Interviewer: The target is phosphatidylinositol-4-phosphate 5-kinase from Helicobacter: MKEYYESGQLSRETLFENGKTNGVVKSYYKSGQLEEEVTYENDKVNGVRKEYYESGKLKYEAPQKNNRLNGVVKSYYKSGQLEYESPFENDKANGVRKEYYESGKLKKEILYEYDRTITRKEYDESGKLIKSQQNK

The starting antibody Fv has heavy (HC) and light (LC) chains, each numbered sequentially: VH: EVQLVQSGAEVKKPGSSVKVSCKASGGSLLGSFVSWVRQAPGQGLEWMGGIIPVFGRTNYAQKFQGRVTITADESTSTAYMELSSLRSEDTAVYYCARRDWSNYEVASWGQGTLVTVSS VL: NFMLTQPHSVSESPGKTVTISCTRSSGISRYYYVYWYQQRPGSAPTTVIYRNTERPSGVPDRFSGSIDSSSNSASLTISGLKTEDEADYYCQSYVRSSYGMVFGGGTKLTVL

Here is the predicted structure of the unmutated complex.
């Protein structure tokens, strides 16, 4: 099935099987550039959700299993530089989230245990530690 | 499930700002899409904007662009909405609402925060 | 980029069935997720239907949602109507990018 902007450009393609969303769903900017890809299995998201800047560069990717975040979520600056990476298990933050300045220098490092913040470290762009917190 | 608890009612003068908080109890907001929705007396629901805390990304309704700022603090599992240059027509109940960011599951609503703007 | 239109009010007797419509303006898709919220006076909205037809845990099965993609419309149906069902009901959909909420104008349900 296809959807269109009021101006006539293709905005979304959806695949259905037995009345359920099944296969790769693609969404587009008005320019025709790919905006988002999501893989469905029987109305449930299963695979890596990807979104793109209008330039065609990857904006973020989110691994999902049975609709839920499961794997390392990554986000990118418009430049293509990694902005952050954050591990999830069944929609819960679990593991070390790292955030970066556009220079590539570490900005934040946060340890999660199933959505609980365990430690947090924050750095300025020169690499100097400016915040450190440990929760029990 | 995750419950949303908002800050208390506020009375503000025209031209000032208000900052409303929305705290998730029993979990984190990182995997959420958090929206701010207001309701003027006797009126319907109006979306103001939202944040995806895992990405730190915001979107605002055009009507509020330039007056609204939405943020999140991961360490306290709290989202904030700040509305500046208040007018009498900004008198409303302000709600936060959350859903799982990636899968369009059921939404939860905060209890609402009455903001009264009077001279 | 679209509007949702609901009737201003509906009324029906206890035990009967009521249907509240939600029509999307000239739409580009018939497979669009619609949410339904119940709001009693002085209370926050609560979700009664999500993703067109799904009921959250704790919502009675006399609440049902449906879509008619040929008319770009959705419906909330409440069977076995009870006096506690008297409330405002809102439909809502997301803008295509998954971020913006668009609400219908709301429907006041009166149970006579």
């Amino acid at each position: 099935m296809k959807e269109y902007y009021e101006s006539g450009q293709l905005s979304r393609e959806t695949l259905f099987e037995n009345g359920k969303t099944n296969g790769v769903v693609k969404s587009y900017y008005k320019s025709g550039q790919l905006e988002e890809e999501v893989t469905y299995e029987n109305d449930k998201v299963n695979g890596v959700r990807k979104e793109y800047y209008e330039s065609g560069k990857l904006k973020y990717e989110a691994p999902q299993k049975n609709n839920r975040l499961n794997g390392v979520v990554k986000s990118y600056y418009k430049s293509g530089q990694l902005e952050y990476e954050s591990p999830f298990e069944n929609d819960k933050a679990n593991g070390v989230r790292k955030e970066y300045y556009e220079s590539g220098k570490l900005k934040k490092e946060i340890l999660y245990e199933y959505d609980r913040t365990i430690t947090r470290k924050e750095y300025d762009e020169s690499g100097k530690l400016i915040k450190s917190q440990q929760n029990k | 499930e995750v419950q949303l608890v908002q800050s208390g009612a506020e009375v503000k003068k025209p031209g000032s700002s208000v900052k409303v908080s929305c705290k998730a109890s029993g979990g984190s907001l990182l995997g959420s899409f958090v929206s701010w929705v207001r309701q003027a007396p006797g009126q319907g629901l109006e979306w103001m904007g939202g944040i995806i805390p895992v990405f730190g990304r915001t979107n605002y309704a055009q009507k509020f662009q330039g007056r609204v700022t939405i943020t999140a603090d991961e360490s306290t599992s709290t989202a904030y909405m700040e509305l500046s240059s208040l007018r009498s027509e900004d008198t409303a109940v302000y709600y936060c609402a959350r859903r799982d960011w990636s899968n369009y599951e059921v939404a939860s609503w905060g209890q609402g925060t009455l903001v009264t703007v009077s001279s | 980029n679209f509007m949702l239109t609901q009737p201003h009010s509906v009324s029906e007797s206890p035990g009967k069935t009521v249907t509240i419509s939600c029509t999307r303006s000239s739409g580009i898709s018939r497979y669009y997720y619609v949410y339904w919220y119940q709001q009693r006076p002085g209370s926050a909205p609560t979700t009664v239907i999500y993703r067109n037809t799904e009921r959250p845990s704790g919502v009675p099965d006399r609440f049902s949602g449906s879509i008619d993609s040929s008319s770009n419309s959705a419906s909330l149906t409440i069977s076995g109507l009870k006096t506690e069902d008297e409330a405002d009901y809102y439909c809502q959909s997301y803008v295509r990018s998954s971020y913006g909420m668009v609400f219908g104008g709301g429907t006041k349900l009166t149970v006579l």

Designer: All structures and outcomes here are computed predictions, and none is confirmed by experiment.

Interviewer: What does HC D100R do in CDR-H3?

Designer: It is predicted to be helpful, and this mutant becomes the working design. The aspartate sits near target D91, so the swap probably relieves repulsion between acids, although the arginine meets a like charge of its own in target R68. HC Y104 also gains a hydrogen bond to target R49.

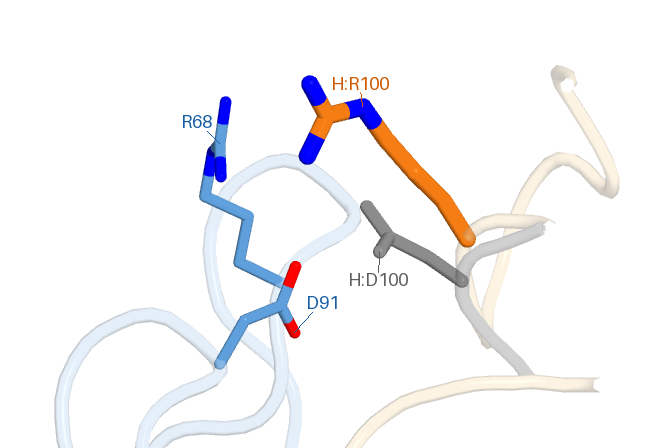
HC D100R, with the old side chain gray, the new one orange, and target R68 and D91 blue. In every panel, a dashed line is a polar contact in that particular model; the text goes by what most predictions agree on, which may be fewer bonds.

Interviewer: And HC G31F, in CDR-H1?

Designer: That mutant is predicted to bind worse, so glycine stays. Where glycine only grazes the surface, the ring lies against target S86, F88, A93, R97 and Y112. But the binder shifts and HC L30 loses target F88, suggesting that the added bulk displaces an existing fit.

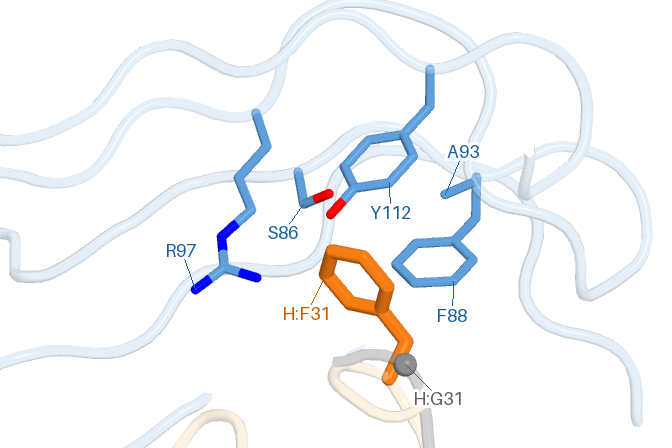
HC G31F near target F88, R97 and Y112, with the old binder overlaid on the new pose.

Interviewer: What about HC R100S?

Designer: It is predicted to be harmless but no gain, and arginine remains. Serine sheds the encounter with target R68 and makes no lasting contact. Since it does about as well, the earlier benefit likely comes from removing the acid.

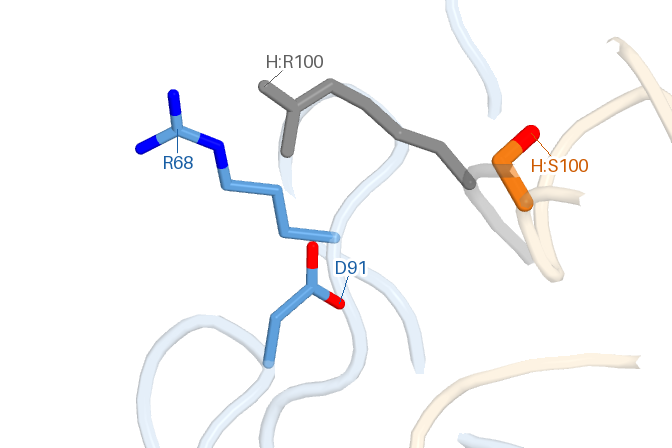
HC R100S with target R68 and D91.

Interviewer: How does HC V54Y fare in CDR-H2?

Designer: It is predicted to be severely damaging and is dropped. Valine nestles against target Y84 and F88, whereas tyrosine keeps only F88. The spot seems to suit a compact hydrophobic group better than a long ring.

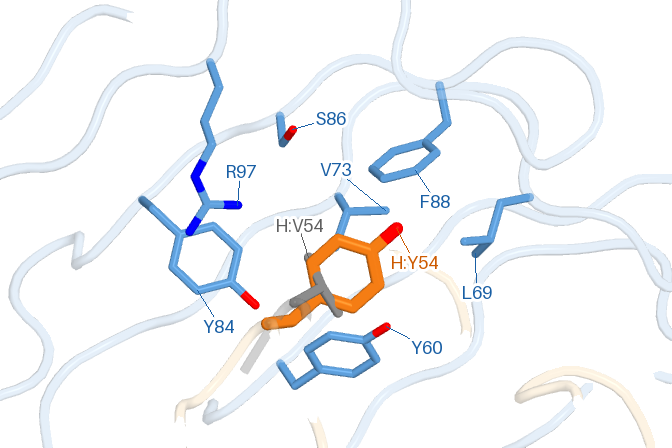
HC V54Y among target V73, Y84, F88 and R97.

Interviewer: And HC W101T, in CDR-H3?

Designer: The mutant is predicted to bind far worse, so tryptophan stays. Its broad ring rests on target Y60, A62 and L69, a surface threonine is presumably too small to cover. The mutant cannot be placed reliably, leaving its contacts unknown.

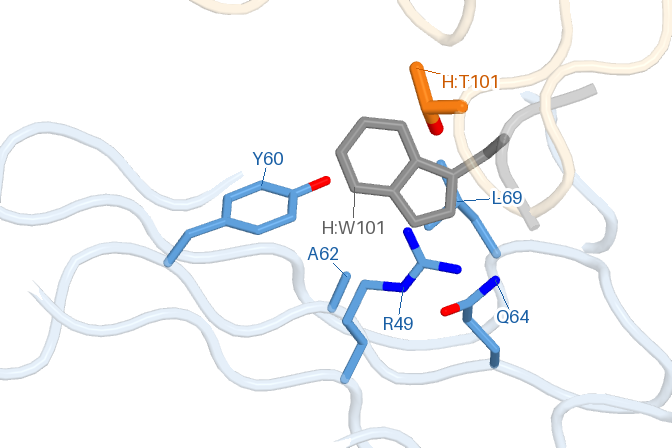
HC W101T with target Y60, A62 and L69.

Interviewer: What happens with LC R96G, in CDR-L3?

Designer: It is predicted to be tolerated, with little change, and is not adopted. Arginine hydrogen-bonds to target S27 but lies near the positive target R12, which glycine merely brushes. Losing a bond and a repulsion together may even out.

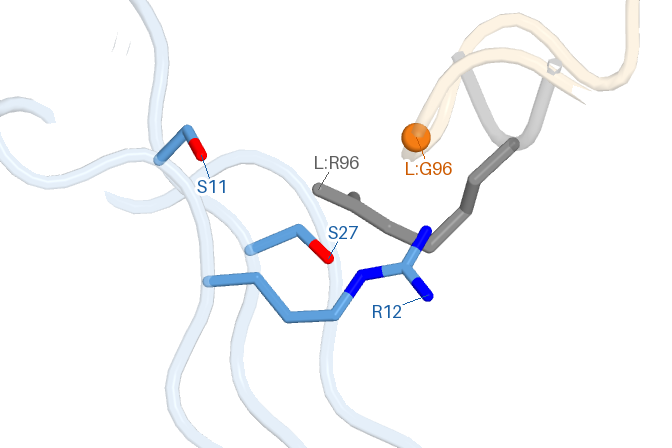
LC R96G with target S11, R12 and S27.

Interviewer: What about HC G56D, in CDR-H2?

Designer: This is computed to be highly favorable and joins the working design. Glycine has no stable contact, and aspartate only skims target Y84. Nearby, though, HC R57 gains a salt bridge to target E83, HC F55 reaches target K74, and HC L30 meets target R97. The benefit may be indirect, from settling a flexible loop.

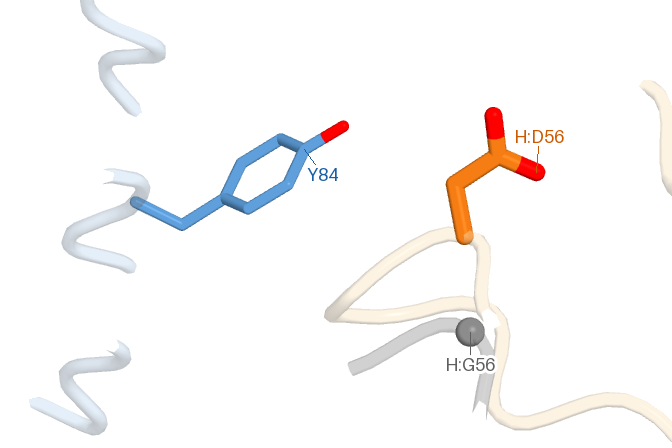
HC G56D beside target Y84.

Interviewer: How about HC E105D + LC E54N + LC G100P?

Designer: Together they are predicted to be harmful and are set aside. These positions, in CDR-H3, L2 and L3, hold no lasting target contact before or after. Hydrogen bonds from LC Y31 to target E3 and from LC R51 to target D43 disappear, perhaps through altered loop shapes, but no single swap can be blamed.

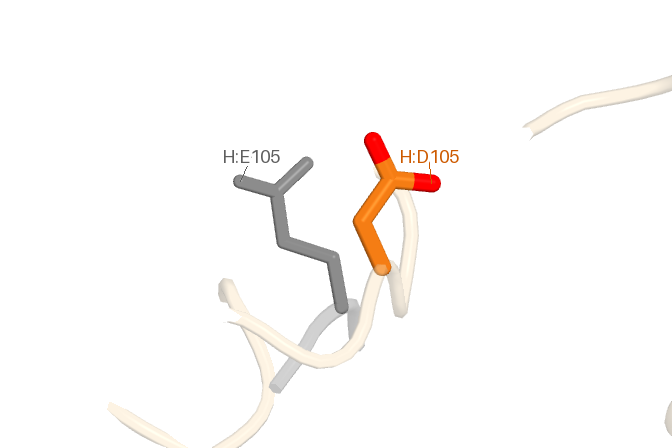
HC E105D, with no target residue near enough to draw.

Interviewer: And LC R96G, now with HC D56 present?

Designer: Here it is computed to be unfavorable, so arginine stays. In this working design it hydrogen-bonds to target Y5 and the Y28 backbone and forms a salt bridge with target E35. Glycine offers none of that, so the same swap apparently has more to lose.

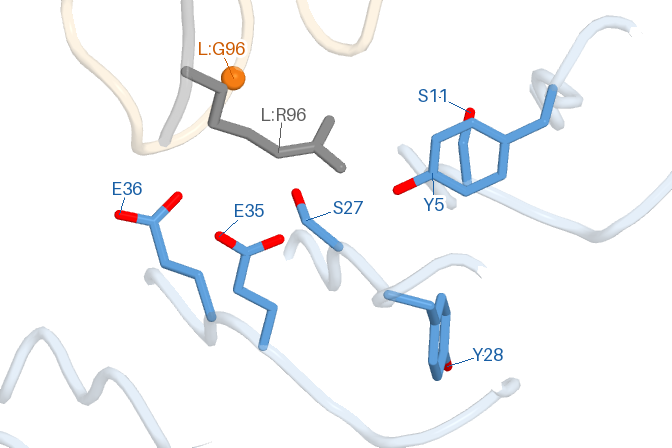
LC R96G with target Y5, S27, Y28 and E35.

Interviewer: What comes of HC G27H + HC L30V + LC Y31T, in CDR-H1 and L1?

Designer: The trio is predicted to be very harmful and is discarded. HC position 27 hardly reaches target D115 either way. The shorter valine keeps target Y112 but loses F88 and R97. Threonine gives up the tyrosine's contacts with target E3 and F16, touching T14 and hydrogen-bonding to R12 instead. Lost packing is a plausible cause, though the swaps are not separated.

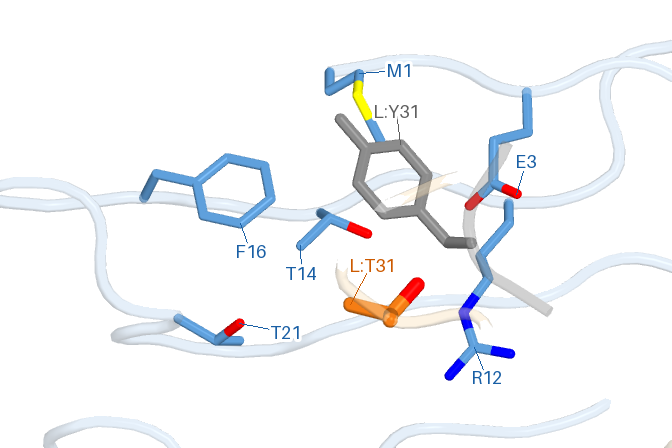
LC Y31T with target E3, R12, T14 and F16.

Interviewer: What does HC S102K do in CDR-H3?

Designer: It is predicted to be damaging, and serine is retained. Serine touches target N67 and bonds through its backbone to target R49. Lysine forms salt bridges with target E36 and E51, but brings its charge against R49, which loses its bond to HC Y104 as well. That disruption may outweigh the new bridges.

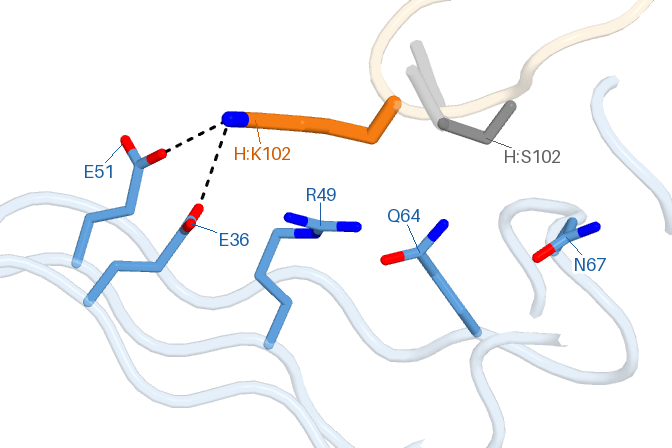
HC S102K with target E36, R49, E51 and N67.

Interviewer: And HC L30P?

Designer: This mutant is predicted to bind much worse, so leucine stays. Proline keeps target Y112 and touches D115, but abandons F88 and R97, and the binder moves. Both its shorter reach and its constrained backbone could contribute.

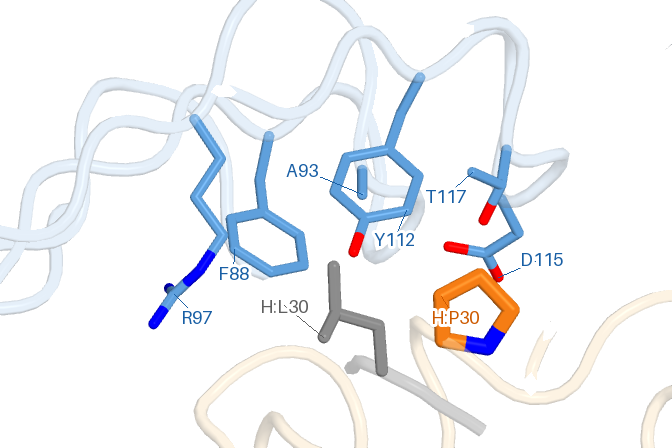
HC L30P with target F88, R97, Y112 and D115.

Interviewer: What about HC P53V + HC R99I + LC S97P?

Designer: The set is predicted to be advantageous and enters the working design. These residues, in CDR-H2, H3 and L3, have at most glancing target contact before or after, so direct contacts don't explain it. Elsewhere, HC D56 settles against target Y84, while framework residues HC E74 and S75 gain target I110 and R120, respectively. No one swap can take the credit.

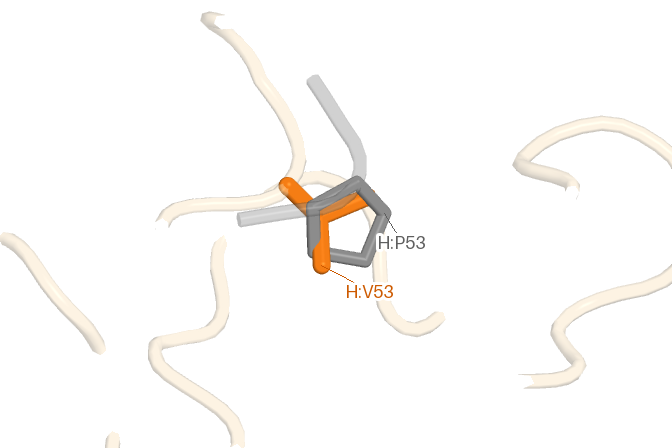
HC P53V, with no target residue within drawing range.

Interviewer: How does LC I28S fare in CDR-L1?

Designer: It is computed to be unfavorable and is left out. Isoleucine only skims target Y4 and E6, and serine only E3. Farther off, HC R100 and S102 lose their packing with target D91 and L69, respectively, so the effect may be indirect.

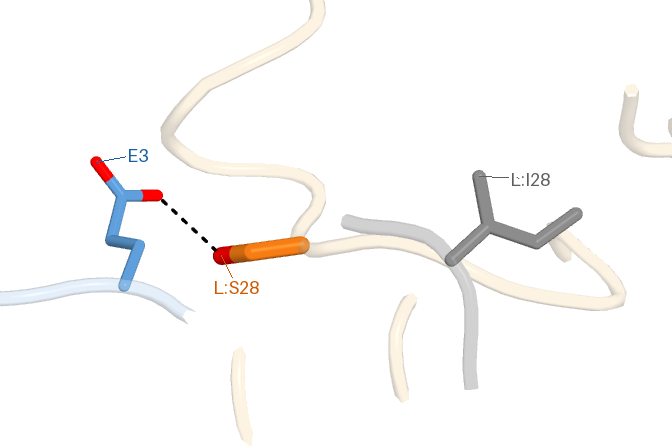
LC I28S near target E3, with the old binder overlaid on the new pose.

Interviewer: And HC R100Q + HC S102M + LC Y99A?

Designer: That combination is predicted to be strongly damaging and is not kept. HC R100 by now forms a salt bridge with target D91, which glutamine replaces with a hydrogen bond to its backbone. Methionine keeps the bond to target R49 but loses L69, and HC W101 loses R49. LC position 99, in CDR-L3, has no stable contact either way. Each swap's share is unresolved.

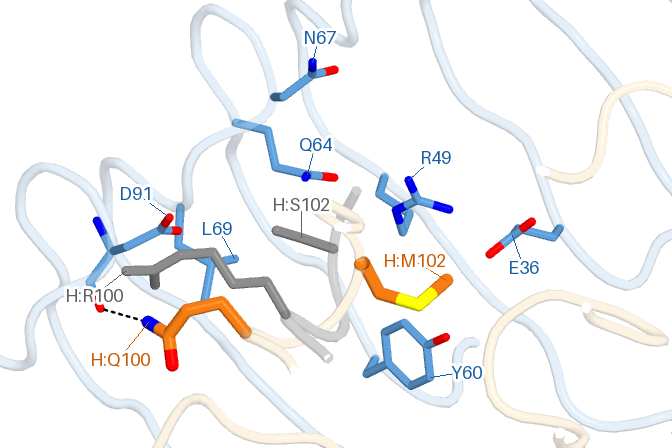
HC R100Q + HC S102M with target R49, L69 and D91.

Interviewer: What happens with HC S102N?

Designer: It is predicted to bind worse, so serine remains. Asparagine bonds to the backbone of target N67 in place of serine's contacts with target R49 and L69, and HC R100 loses its packing with target D91. As with lysine and methionine, a larger side chain may unsettle the loop.

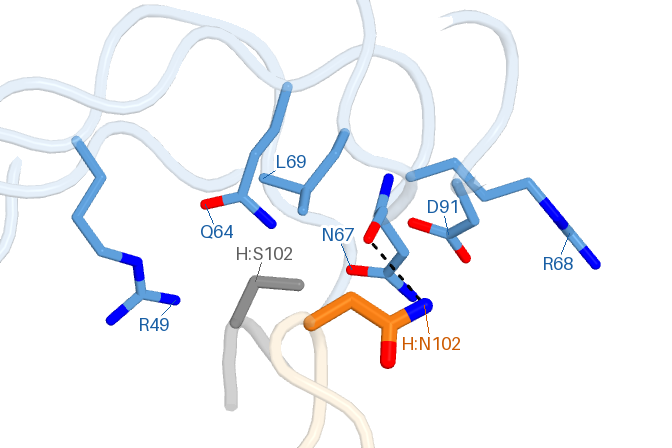
HC S102N with target R49, N67, L69 and D91.

Interviewer: Which design comes out best overall?

Designer: The one carrying HC P53V + HC G56D + HC R99I + HC D100R + LC S97P, predicted to bind far better than the start: VH: EVQLVQSGAEVKKPGSSVKVSCKASGGSLLGSFVSWVRQAPGQGLEWMGGIIVVFDRTNYAQKFQGRVTITADESTSTAYMELSSLRSEDTAVYYCARIRWSNYEVASWGQGTLVTVSS VL: NFMLTQPHSVSESPGKTVTISCTRSSGISRYYYVYWYQQRPGSAPTTVIYRNTERPSGVPDRFSGSIDSSSNSASLTISGLKTEDEADYYCQSYVRPSYGMVFGGGTKLTVL

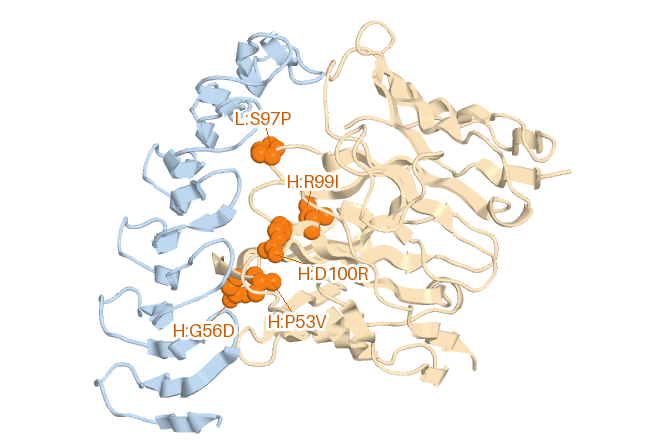
The final complex, with the target pale blue, the binder pale orange and the changed side chains as orange spheres.

Interviewer: What does this target want from a binder?

Designer: The predictions favor hydrophobic side chains sized to their sites: a broad ring at HC 101 against target R49, Y60 and A62, compact valine at HC 54 against target V73 and F88, and leucine at HC 30 spanning target F88, R97 and Y112.

Around those, they favor aspartate at HC 56 beside target Y84, with HC R57 pairing with target E83, a small serine at HC 102, and arginines at HC 100 and LC 96, which end up pairing with target D91 and E36. They disfavor an acid at HC 100, added bulk at HC 31, 54 or 102, and smaller replacements for HC L30, HC W101 or LC I28.